Mutating a nanobody against MJ1128

A largely helical protein surface that mixes aromatic, aliphatic and charged side chains poses a double problem: a binder has to cover the nonpolar parts without stripping water from polar groups it cannot pair with. The surface in this case belonged to MJ1128, an uncharacterized protein from Methanocaldococcus jannaschii, and the binder was a nanobody (VHH). All structures and outcomes were computational, predicted rather than measured.

Target sequence: SQPLYSENPVIQYFKNPKPFTVENVNMPVTYYGTICGKYIGYQITPHNVNEEARKCFYKYFKLKDKNPKEAERYLKRGLFLTEYLISQADKETAEVDEKNITFIVWRYNFEFPLYNLSKGWRGALCQAGCLKTLYLAYEATGDERYLNYANLAINAFKVPVEKGGLLKIRIYKNKSYYWFPEYASENPPYVLNGFITATLWIGDFGNKTGNADALYLYKEGLKSIKTFLPMYDAGDWSYYDALGHRCNKHYEHLHRLQMLWLYNKTGDEIYLKYYKKWRE

Starting nanobody: EVQLLESGGGEVQPGGSLRLSCAASGFTFSDYAISWYRQAPGKQREWVSTITSGGDTNYAESVKGRFTISRDNAKNTLYLQMSSLRAEDTAVYYCAAPSSYDELWEYFTSGSGFDYWGQGTLVTVKP

Predicted complex (target, then binder):
């Protein structure tokens, strides 16, 4: 009854109880406690950092014409966190279809025993969040360096998981489909909400920049969402992953929001069907 | 600040027609896909129709052939022409400009509500 982000106090434990300010340099942390007998403890993760950075940029954009002084404080914080993410990215090159692809990737610097992940694991939701953060930094500043890093980040989705990237091929009825796993491994649990979000953020990046690879990956991701969606149907609820774990109320709500968004975006009635079928 | 203001609702006999309008401000209207949604009493809000920035239209199956969405970019206005109205079309109709998945994600992660919907306009089809 507990997906990773529901009522788990570990994830929310280190929200700073003091007001968040630009002068008070805090790093967002997640408390993982002990997982399957292994103490993981307090961790700074690229996911929590990119989430905080995006919140800062959204506040900057909301306030910049109304309260420029306060907006500038959020801009400085967002950019600081973005520079931290850039400093932590691993630049890699992999050969795919006889072509070298250079990409950047963000890694979790601890093991995650729940999904049997060794230190250095990566995930598509985190990656897409960093991609979005880089684009927001570019949008806020006009500094093309951020766009250049975003183009390198998108390349990770073109590289198979087996070669250090974030592309997993999923087979259904003898056809190959693209998947961007939130927990990247040779046999991932295929968590649905993270795949949908990564696909949509890749598409947003492609639409805003004209990046042809992002637009192609978005198109392929949308095909996979439609194709695999029935596997996540548990009747009047939905499954969190392909392993049969039912969503808690929090993630069921997210799935319903995602279904309505996809229906609005594509017009495909399969999404409205599941929106109506899945309760929360 | 994005603002969407619906108008044109009212009472109508079955088989009748109404034209809804949605006045938009606070963004470059012509760049966005814009949608109509409706919510009947005690029901969840449901999508009705979308028109893209390029003019492509999509409709919920329940209204296809009876409703026509259109836009006038010079007036920053979205329209929904409704004909052959039925009792099940009774609802409050909303326009929305869901131009960003980011708003959905921020709602989920921060717990804030959706604030980009207008107040709506009530359409009542008499029995």
């Amino acid at each position: 009854s507990q997906p990773l982000y529901s009522e788990n106090p570990v994830i929310q434990y280190f929200k700073n109880p003091k007001p968040f300010t630009v002068e008070n340099v805090n790093m967002p942390v997640t408390y993982y406690g002990t997982i399957c007998g292994k103490y993981i403890g307090y961790q700074i993760t690229p996911h929590n950092v990119n989430e905080e950075a995006r919140k800062c940029f959204y506040k900057y954009f909301k306030l910049k014409d109304k309260n420029p002084k306060e907006a500038e404080r959020y801009l400085k914080r967002g950019l600081f966190l973005t520079e931290y993410l850039i400093s932590q990215a691993d630049k890699e090159t992999a050969e795919v279809d006889e072509k070298n692809i250079t990409f950047i990737v963000w890694r979790y610097n601890f093991e995650f025993p729940l999904y049997n992940l060794s230190k250095g694991w990566r995930g598509a939701l985190c990656q897409a969040g960093c991609l979005k953060t880089l684009y927001l930094a570019y949008e806020a500043t006009g500094d093309e360096r951020y766009l250049n890093y975003a183009n390198l980040a998108i390349n990770a989705f073109k590289v198979p998981v087996e070669k250090g990237g974030l592309l997993k091929i999923r087979i259904y009825k003898n056809k190959s489909y693209y998947w961007f796993p939130e927990y990247a491994s040779e046999n991932p649990p295929y968590v649905l909400n993270g795949f949908i979000t990564a696909t949509l953020w890749i598409g947003d990046f492609g639409n805003k920049t004209g990046n042809a690879d992002a637009l192609y990956l978005y198109k392929e991701g949308l095909k996979s969402i439609k194709t695999f969606l029935p596997m996540y149907d548990a009747g009047d609820w939905s499954y969190y992953d392909a392993l049969g774990h039912r969503c808690n109320k929090h993630y069921e709500h997210l799935h319903r929001l995602q279904m309505l968004w996809l229906y609005n975006k594509t017009g495909d009635e399969i999404y409205l069907k599941y929106y109506k079928k899945w309760r929360e | 600040e994005v603002q969407l203001l619906e108008s044109g609702g009212g009472e109508v006999q079955p088989g009748g027609s109404l034209r809804l309008s949605c006045a938009a401000s606070g963004f470059t209207f012509s760049d966005y896909a814009i949608s109509w949604y409706r919510q009947a009493p005690g029901k969840q809000r449901e999508w009705v129709s979308t028109i893209t920035s390029g003019g492509d239209t999509n409709y919920a199956e329940s209204v296809k052939g009876r409703f026509t969405i259109s836009r006038d970019n010079a007036k920053n206005t979205l329209y929904l022409q409704m004909s052959s109205l039925r009792a099940e079309d009774t609802a409050v109709y909303y326009c929305a400009a869901p131009s960003s998945y980011d708003e959905l994600w921020e709602y989920f992660t921060s717990g804030s509500g959706f604030d980009y919907w207008g107040q709506g306009t009530l359409v009542t089809v008499k029995p």

Residues were numbered sequentially along each chain, not by an antibody scheme. A script chose the mutations, and each variant was built on and compared with the best design up to that point, called the working design. The starting nanobody could not be placed on the target with confidence.

Variant 1 combined K64Q in the framework with P98E in CDR3, the third binding loop, and was disfavored by the calculation. It removed a positive charge and exchanged a rigid proline for a flexible acid. Neither the variant nor its parent had a reliable placement, so no contact could account for the result. The starting sequence remained the working design.

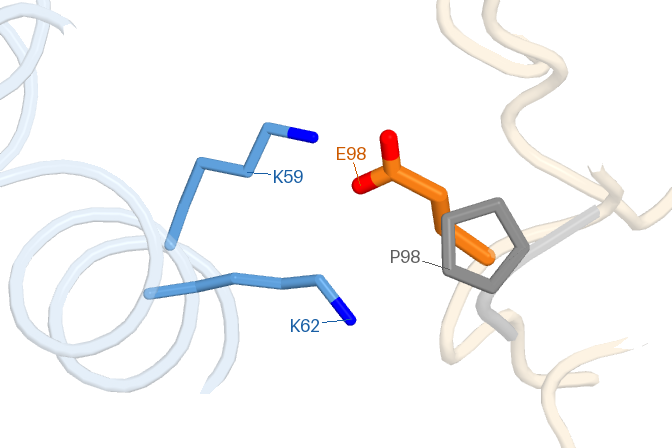
P98E near target Lys59 and Lys62, with the old binder overlaid on the new pose, the old side chain in gray, the new one in orange and target residues in blue. Only one of the repeated predictions is pictured each time, with dashes for its possible hydrogen bonds; the text counts only contacts that most of the models share.

Variant 2, D102L in CDR3, was predicted to weaken binding. A carboxylate gave way to a nonpolar side chain of similar size, which suggested that polarity or charge mattered here. The binding geometry was uncertain both before and after, so this comparison identified no lost partner. Asp102 was kept.

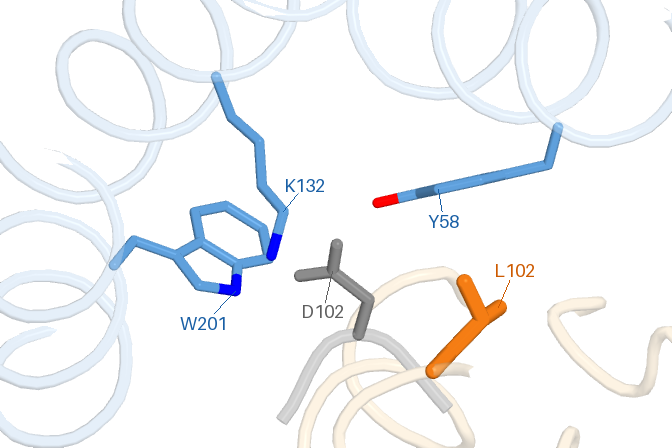
D102L with target Tyr58, Lys132 and Trp201.

With S99L in CDR3, variant 3 outperformed the starting sequence in silico and became the working design. The nanobody now had a defined position, in which its Leu99 just grazed target Trp261. So light a contact hardly explained the gain, and the larger, nonpolar side chain may instead have helped to shape the loop.

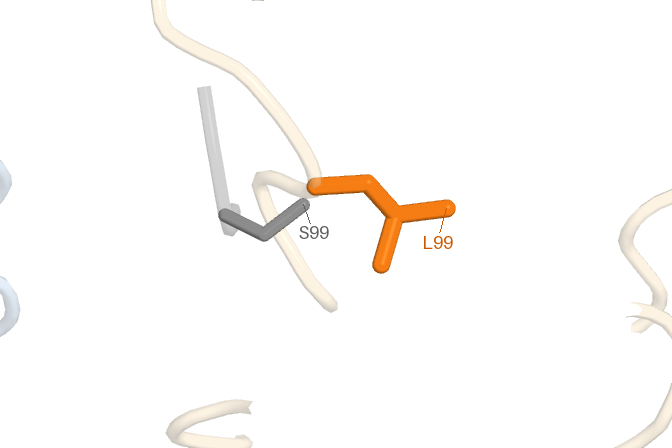
S99L, with the old binder superimposed on the new pose and no target residue near enough to draw.

Variant 4 carried three CDR3 mutations, P98D, G113P and F114H, and left predicted binding about where it was. Binder Pro98 had rested against target Trp261, whereas Asp98 found no lasting partner. Positions 113 and 114 had none before or after. Elsewhere, binder Asp115 gained a salt bridge to target Lys59 and a backbone hydrogen bond with Lys62, while packing against target Tyr58, Asn264 and Leu272 was lost. These changes may have offset each other, and the variant was set aside.

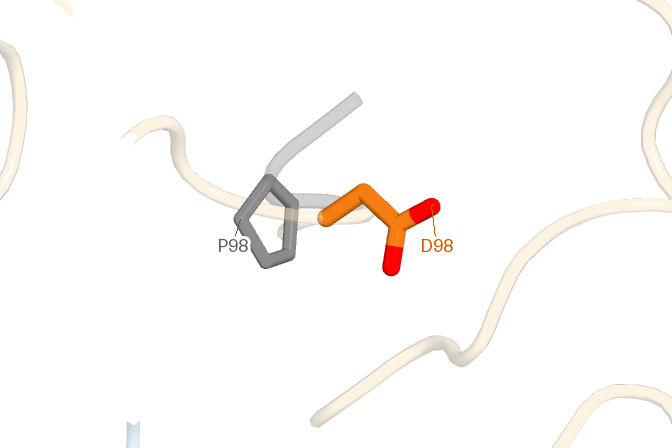
P98D, with the old binder overlaid on the new pose and no target residue within drawing range.

Variant 5 paired D56S in CDR2 with P98E, and the calculation showed no clear preference. Position 56 made no steady contact in either form. At position 98, the proline's packing on target Trp261 was replaced by a faint touch on target Asn264. The nanobody shifted, bringing its Tyr37 against target Tyr263 and into a hydrogen bond with Asn264, but giving up contacts that included a salt bridge from its Glu1 to target Lys66. Neither mutation was carried forward.

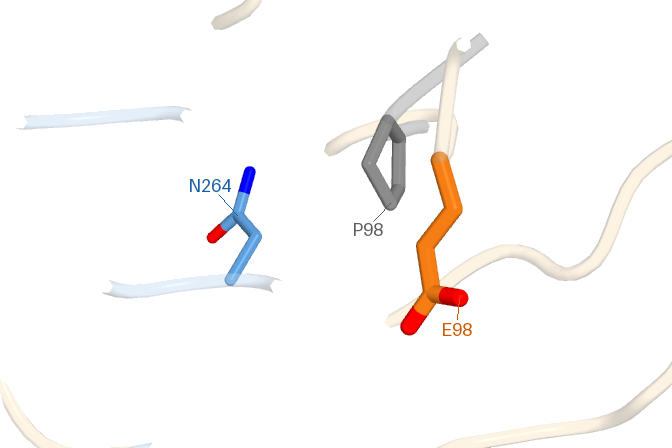
P98E beside target Asn264, with the old binder superimposed on the new pose.

Variant 6 introduced A97K and F114H in CDR3 and was predicted to boost binding greatly. Neither position touched the target consistently before or after, and the binder lost both the Glu1 salt bridge to target Lys66 and the packing of its Trp47 on target Tyr275. The contacts therefore did not explain the gain. An effect on loop conformation was plausible, since the two residues lay at opposite ends of CDR3. Neither was tested alone, and both joined S99L in the working design.

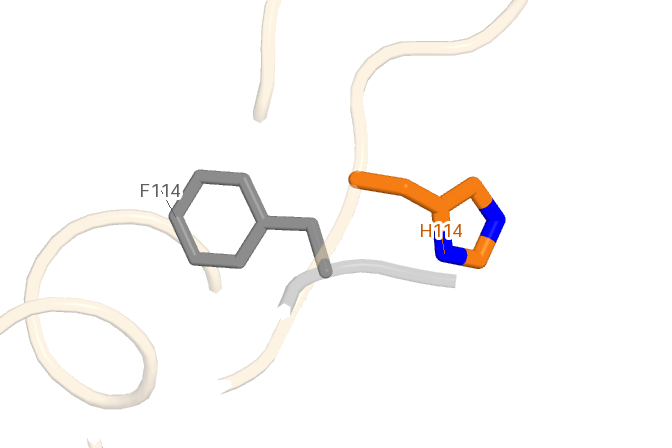
F114H, with no target residue close enough to show.

Variant 7, G113P in CDR3, made little difference to modelled binding. Proline restricts the backbone far more than glycine, but neither residue engaged the target. Binder Lys64 came close to the like charge of target Lys276, and binder Glu106 stopped packing against target Lys55, without an evident net cost. Gly113 stayed.

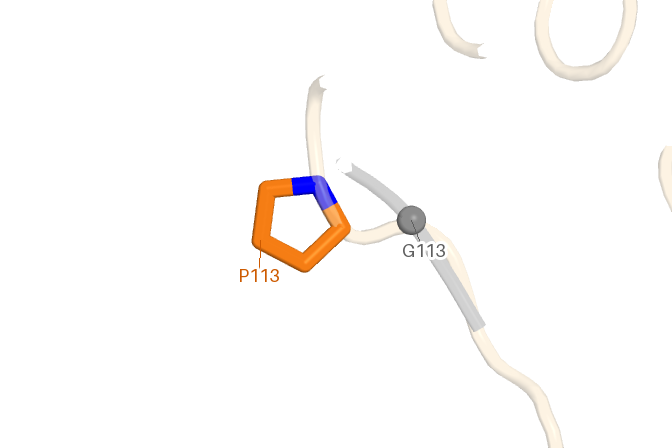
G113P, with no target residue in drawing range.

Variant 8 brought together S53E and D56S in CDR2 and P98D in CDR3, and performed on a par with the working design in silico. Binder Ser53 had only brushed target Asn264 and Lys265. Glu53 formed a backbone-to-backbone hydrogen bond with the former and lay against the latter in a salt bridge. Binder Asp98 packed against and hydrogen-bonded to Asn264, which the proline had scarcely reached. At position 56, packing on target Gly267 faded to light contact with Gly267 and Tyr263. The new polar bonds may only have repaid the cost of removing water from the acids. The variant was not adopted.

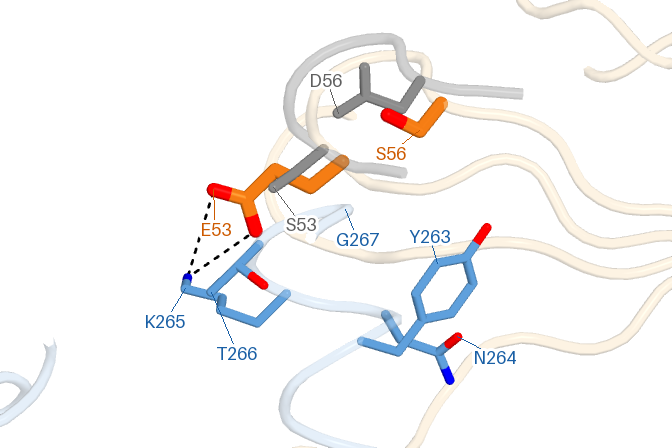
S53E and D56S alongside the target segment from Tyr263 to Gly267.

In variant 9, D31S in CDR1 accompanied S53E in CDR2 and P98D and S112T in CDR3, and the modelled interface deteriorated. Binder Asp98 again hydrogen-bonded to target Asn264, but Glu53 had no stable partner this time, and positions 31 and 112 remained out of contact. Framework Tyr37 and Trp47 settled against target Leu260, while binder Ala33, Thr52 and Glu106 lost their packing on target Asn264, Tyr263 and Lys55, respectively. Poorer seating of the loops was a possible cause, though no single mutation could be blamed. All four were dropped.

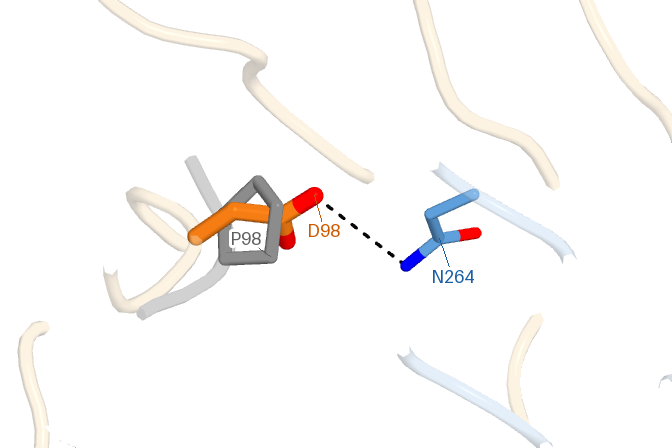
P98D with target Asn264.

Variant 10, F108W in CDR3, was roughly neutral in the calculation. Binder Phe108 already lay against target His250, Tyr251 and Leu254. Tryptophan kept those contacts, reached target Leu257 and added hydrogen bonding to His250, including its backbone. The phenyl ring apparently supplied most of what this patch could offer, and it was retained.

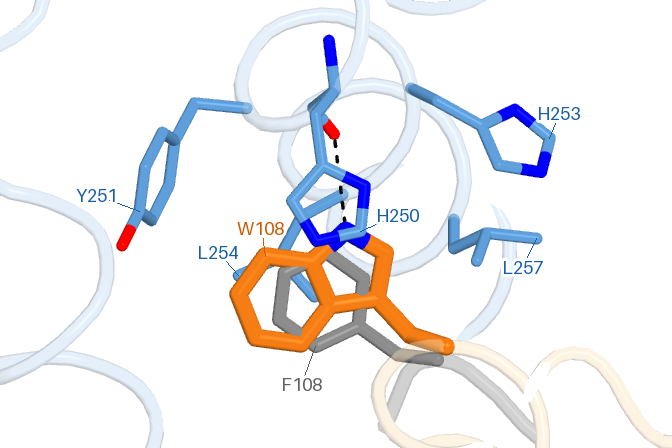
F108W among target His250, Tyr251, His253, Leu254 and Leu257.

Variant 11, with T50I and S53E in CDR2 and P98E and S110Q in CDR3, underperformed in silico. In place of marginal contacts, binder Glu53 made a salt bridge to target Lys265, and binder Glu98 hydrogen-bonded to target Trp261 and packed against Asn264. Ile50 and Gln110 only skimmed the target. Elsewhere, binder Thr109 gained a hydrogen bond to target Glu51, but binder Lys64 approached target Lys276 and binder Glu106 left target Lys55. Those last two changes had been tolerated in variant 7, so the contacts gave no clear cause. The working design was unchanged.

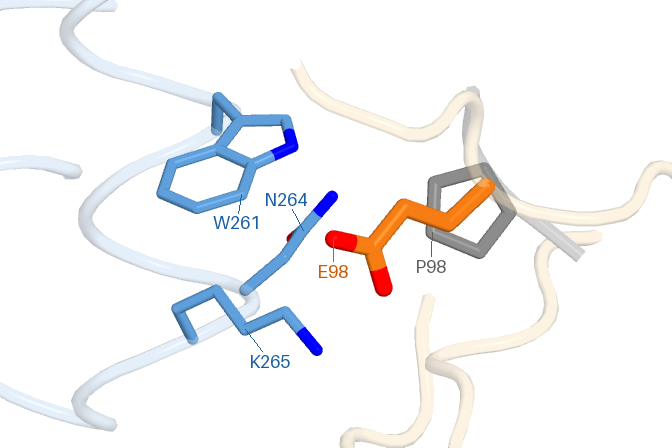
P98E with target Trp261, Asn264 and Lys265.

Variant 12 combined S53E, D56S and S112T and was predicted to strengthen binding. Where Ser53 had made only glancing contact, binder Glu53 packed against target Lys265 and formed a salt bridge with it. Ser56 touched target Gly267 more lightly than the aspartate had, and position 112 stayed out of contact. Glutamate's reach and charge offered the most visible explanation, but the same bridge had appeared in variants 8 and 11 without a gain. Both also carried an acid at position 98, which might have masked a benefit, although other differences left this unresolved. The three mutations entered the working design together.

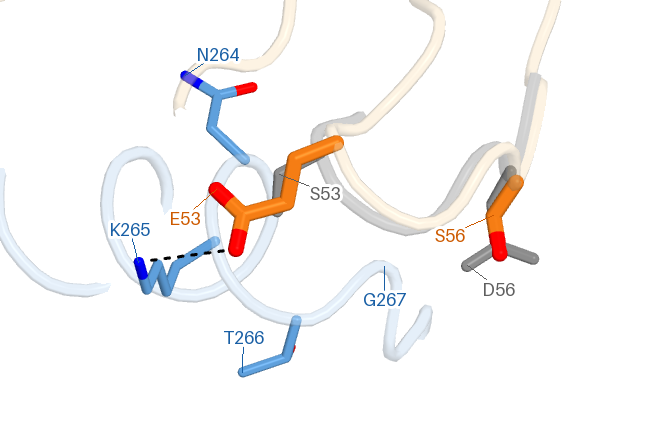
S53E and D56S with target Asn264, Lys265, Thr266 and Gly267.

Variant 13, containing D31S, P98E and G113P, was predicted to diminish binding. Binder Glu98 pressed more closely on target Asn264 than the proline had, while positions 31 and 113 still had no partner. Binder Asp102 gained contacts with target Tyr58 and Lys132. However, the hydrogen bond from binder Asn58 to target Glu269 disappeared, as did the packing of binder Tyr101 on target Trp201 and of binder Glu106 on target Tyr58. The mutations may have disturbed the fit well beyond their own positions, and they were discarded.

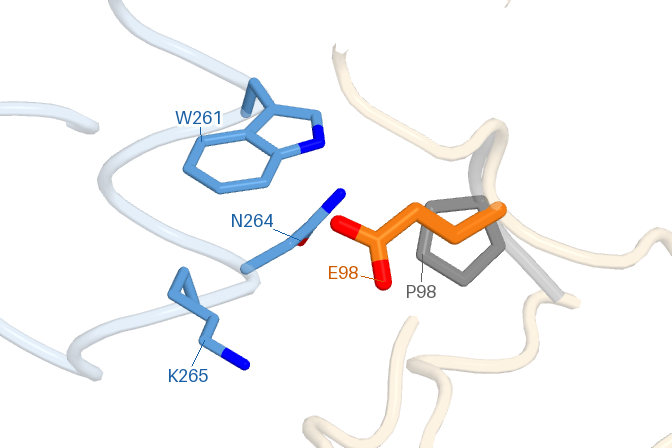
P98E shown beside target Trp261, Asn264 and Lys265.

For variant 14, Y107N in CDR3, computed binding was essentially unchanged. The tyrosine had packed against target Leu257, whereas the smaller asparagine only grazed Leu257 and His253. Binder Ser110 gained a hydrogen bond to target Lys55, while hydrogen bonds to target Glu269 and Trp261 and packing on Trp201 were lost. The ring seemed dispensable, but its removal offered no advantage and Tyr107 was kept.

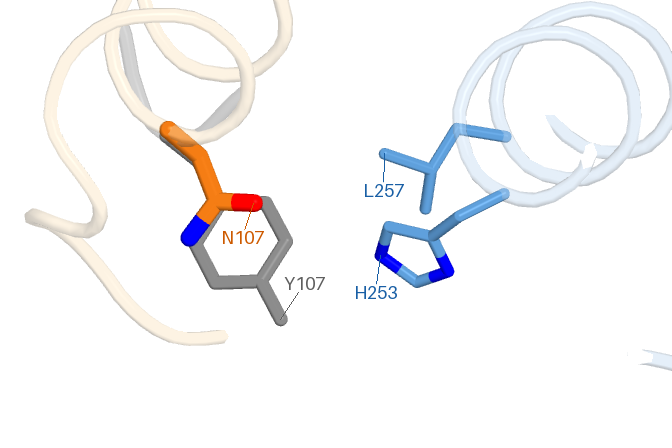
Y107N with target His253 and Leu257.

The best design overall was variant 12, which carried S53E, D56S, A97K, S99L, S112T and F114H. It far outperformed the starting nanobody in silico, although its interface was predicted with only moderate confidence.

Final sequence: EVQLLESGGGEVQPGGSLRLSCAASGFTFSDYAISWYRQAPGKQREWVSTITEGGSTNYAESVKGRFTISRDNAKNTLYLQMSSLRAEDTAVYYCAKPLSYDELWEYFTSGTGHDYWGQGTLVTVKP

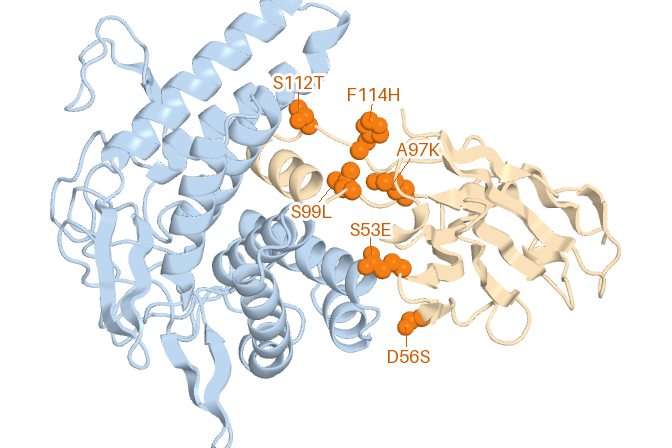
The whole final complex, with the target in pale blue, the binder in pale orange and the side chains that differ from the start as orange spheres.

Taken together, the predictions favored a binder that laid aromatic and aliphatic CDR3 side chains across the target's helices. Binder Tyr101 packed against target Thr197, Leu200, Trp201 and Trp261 and hydrogen-bonded to Thr197 and Gln258. Binder Trp105 covered target Leu125, Thr197, Trp201 and Leu254, and binder Leu104 lay on target Leu257 and Trp261. These three were never mutated, so their importance was inferred from the model alone. Phenylalanine and tryptophan served about equally at position 108, and position 107 did not require a ring. Leucine was preferred to serine at 99, although its final contact with target Trp261 was a backbone hydrogen bond. The largest predicted gain came from Lys97 and His114 together, neither in steady contact with the target.

Around this core, the calculations favored polar partners. Aspartate was preferred to leucine at binder position 102, plausibly for its salt bridge to target Lys132 and hydrogen bond to Trp201, despite the like charge of target Asp204 nearby. Binder Glu53, facing target Lys265, was favored in company with Ser56 and Thr112, and binder Asn58 hydrogen-bonded to target Glu269. Besides leucine at 102, the predictions argued against replacing Pro98 with an acid. That change was never tested alone, but every variant containing it was neutral or disfavored, even when it added a hydrogen bond.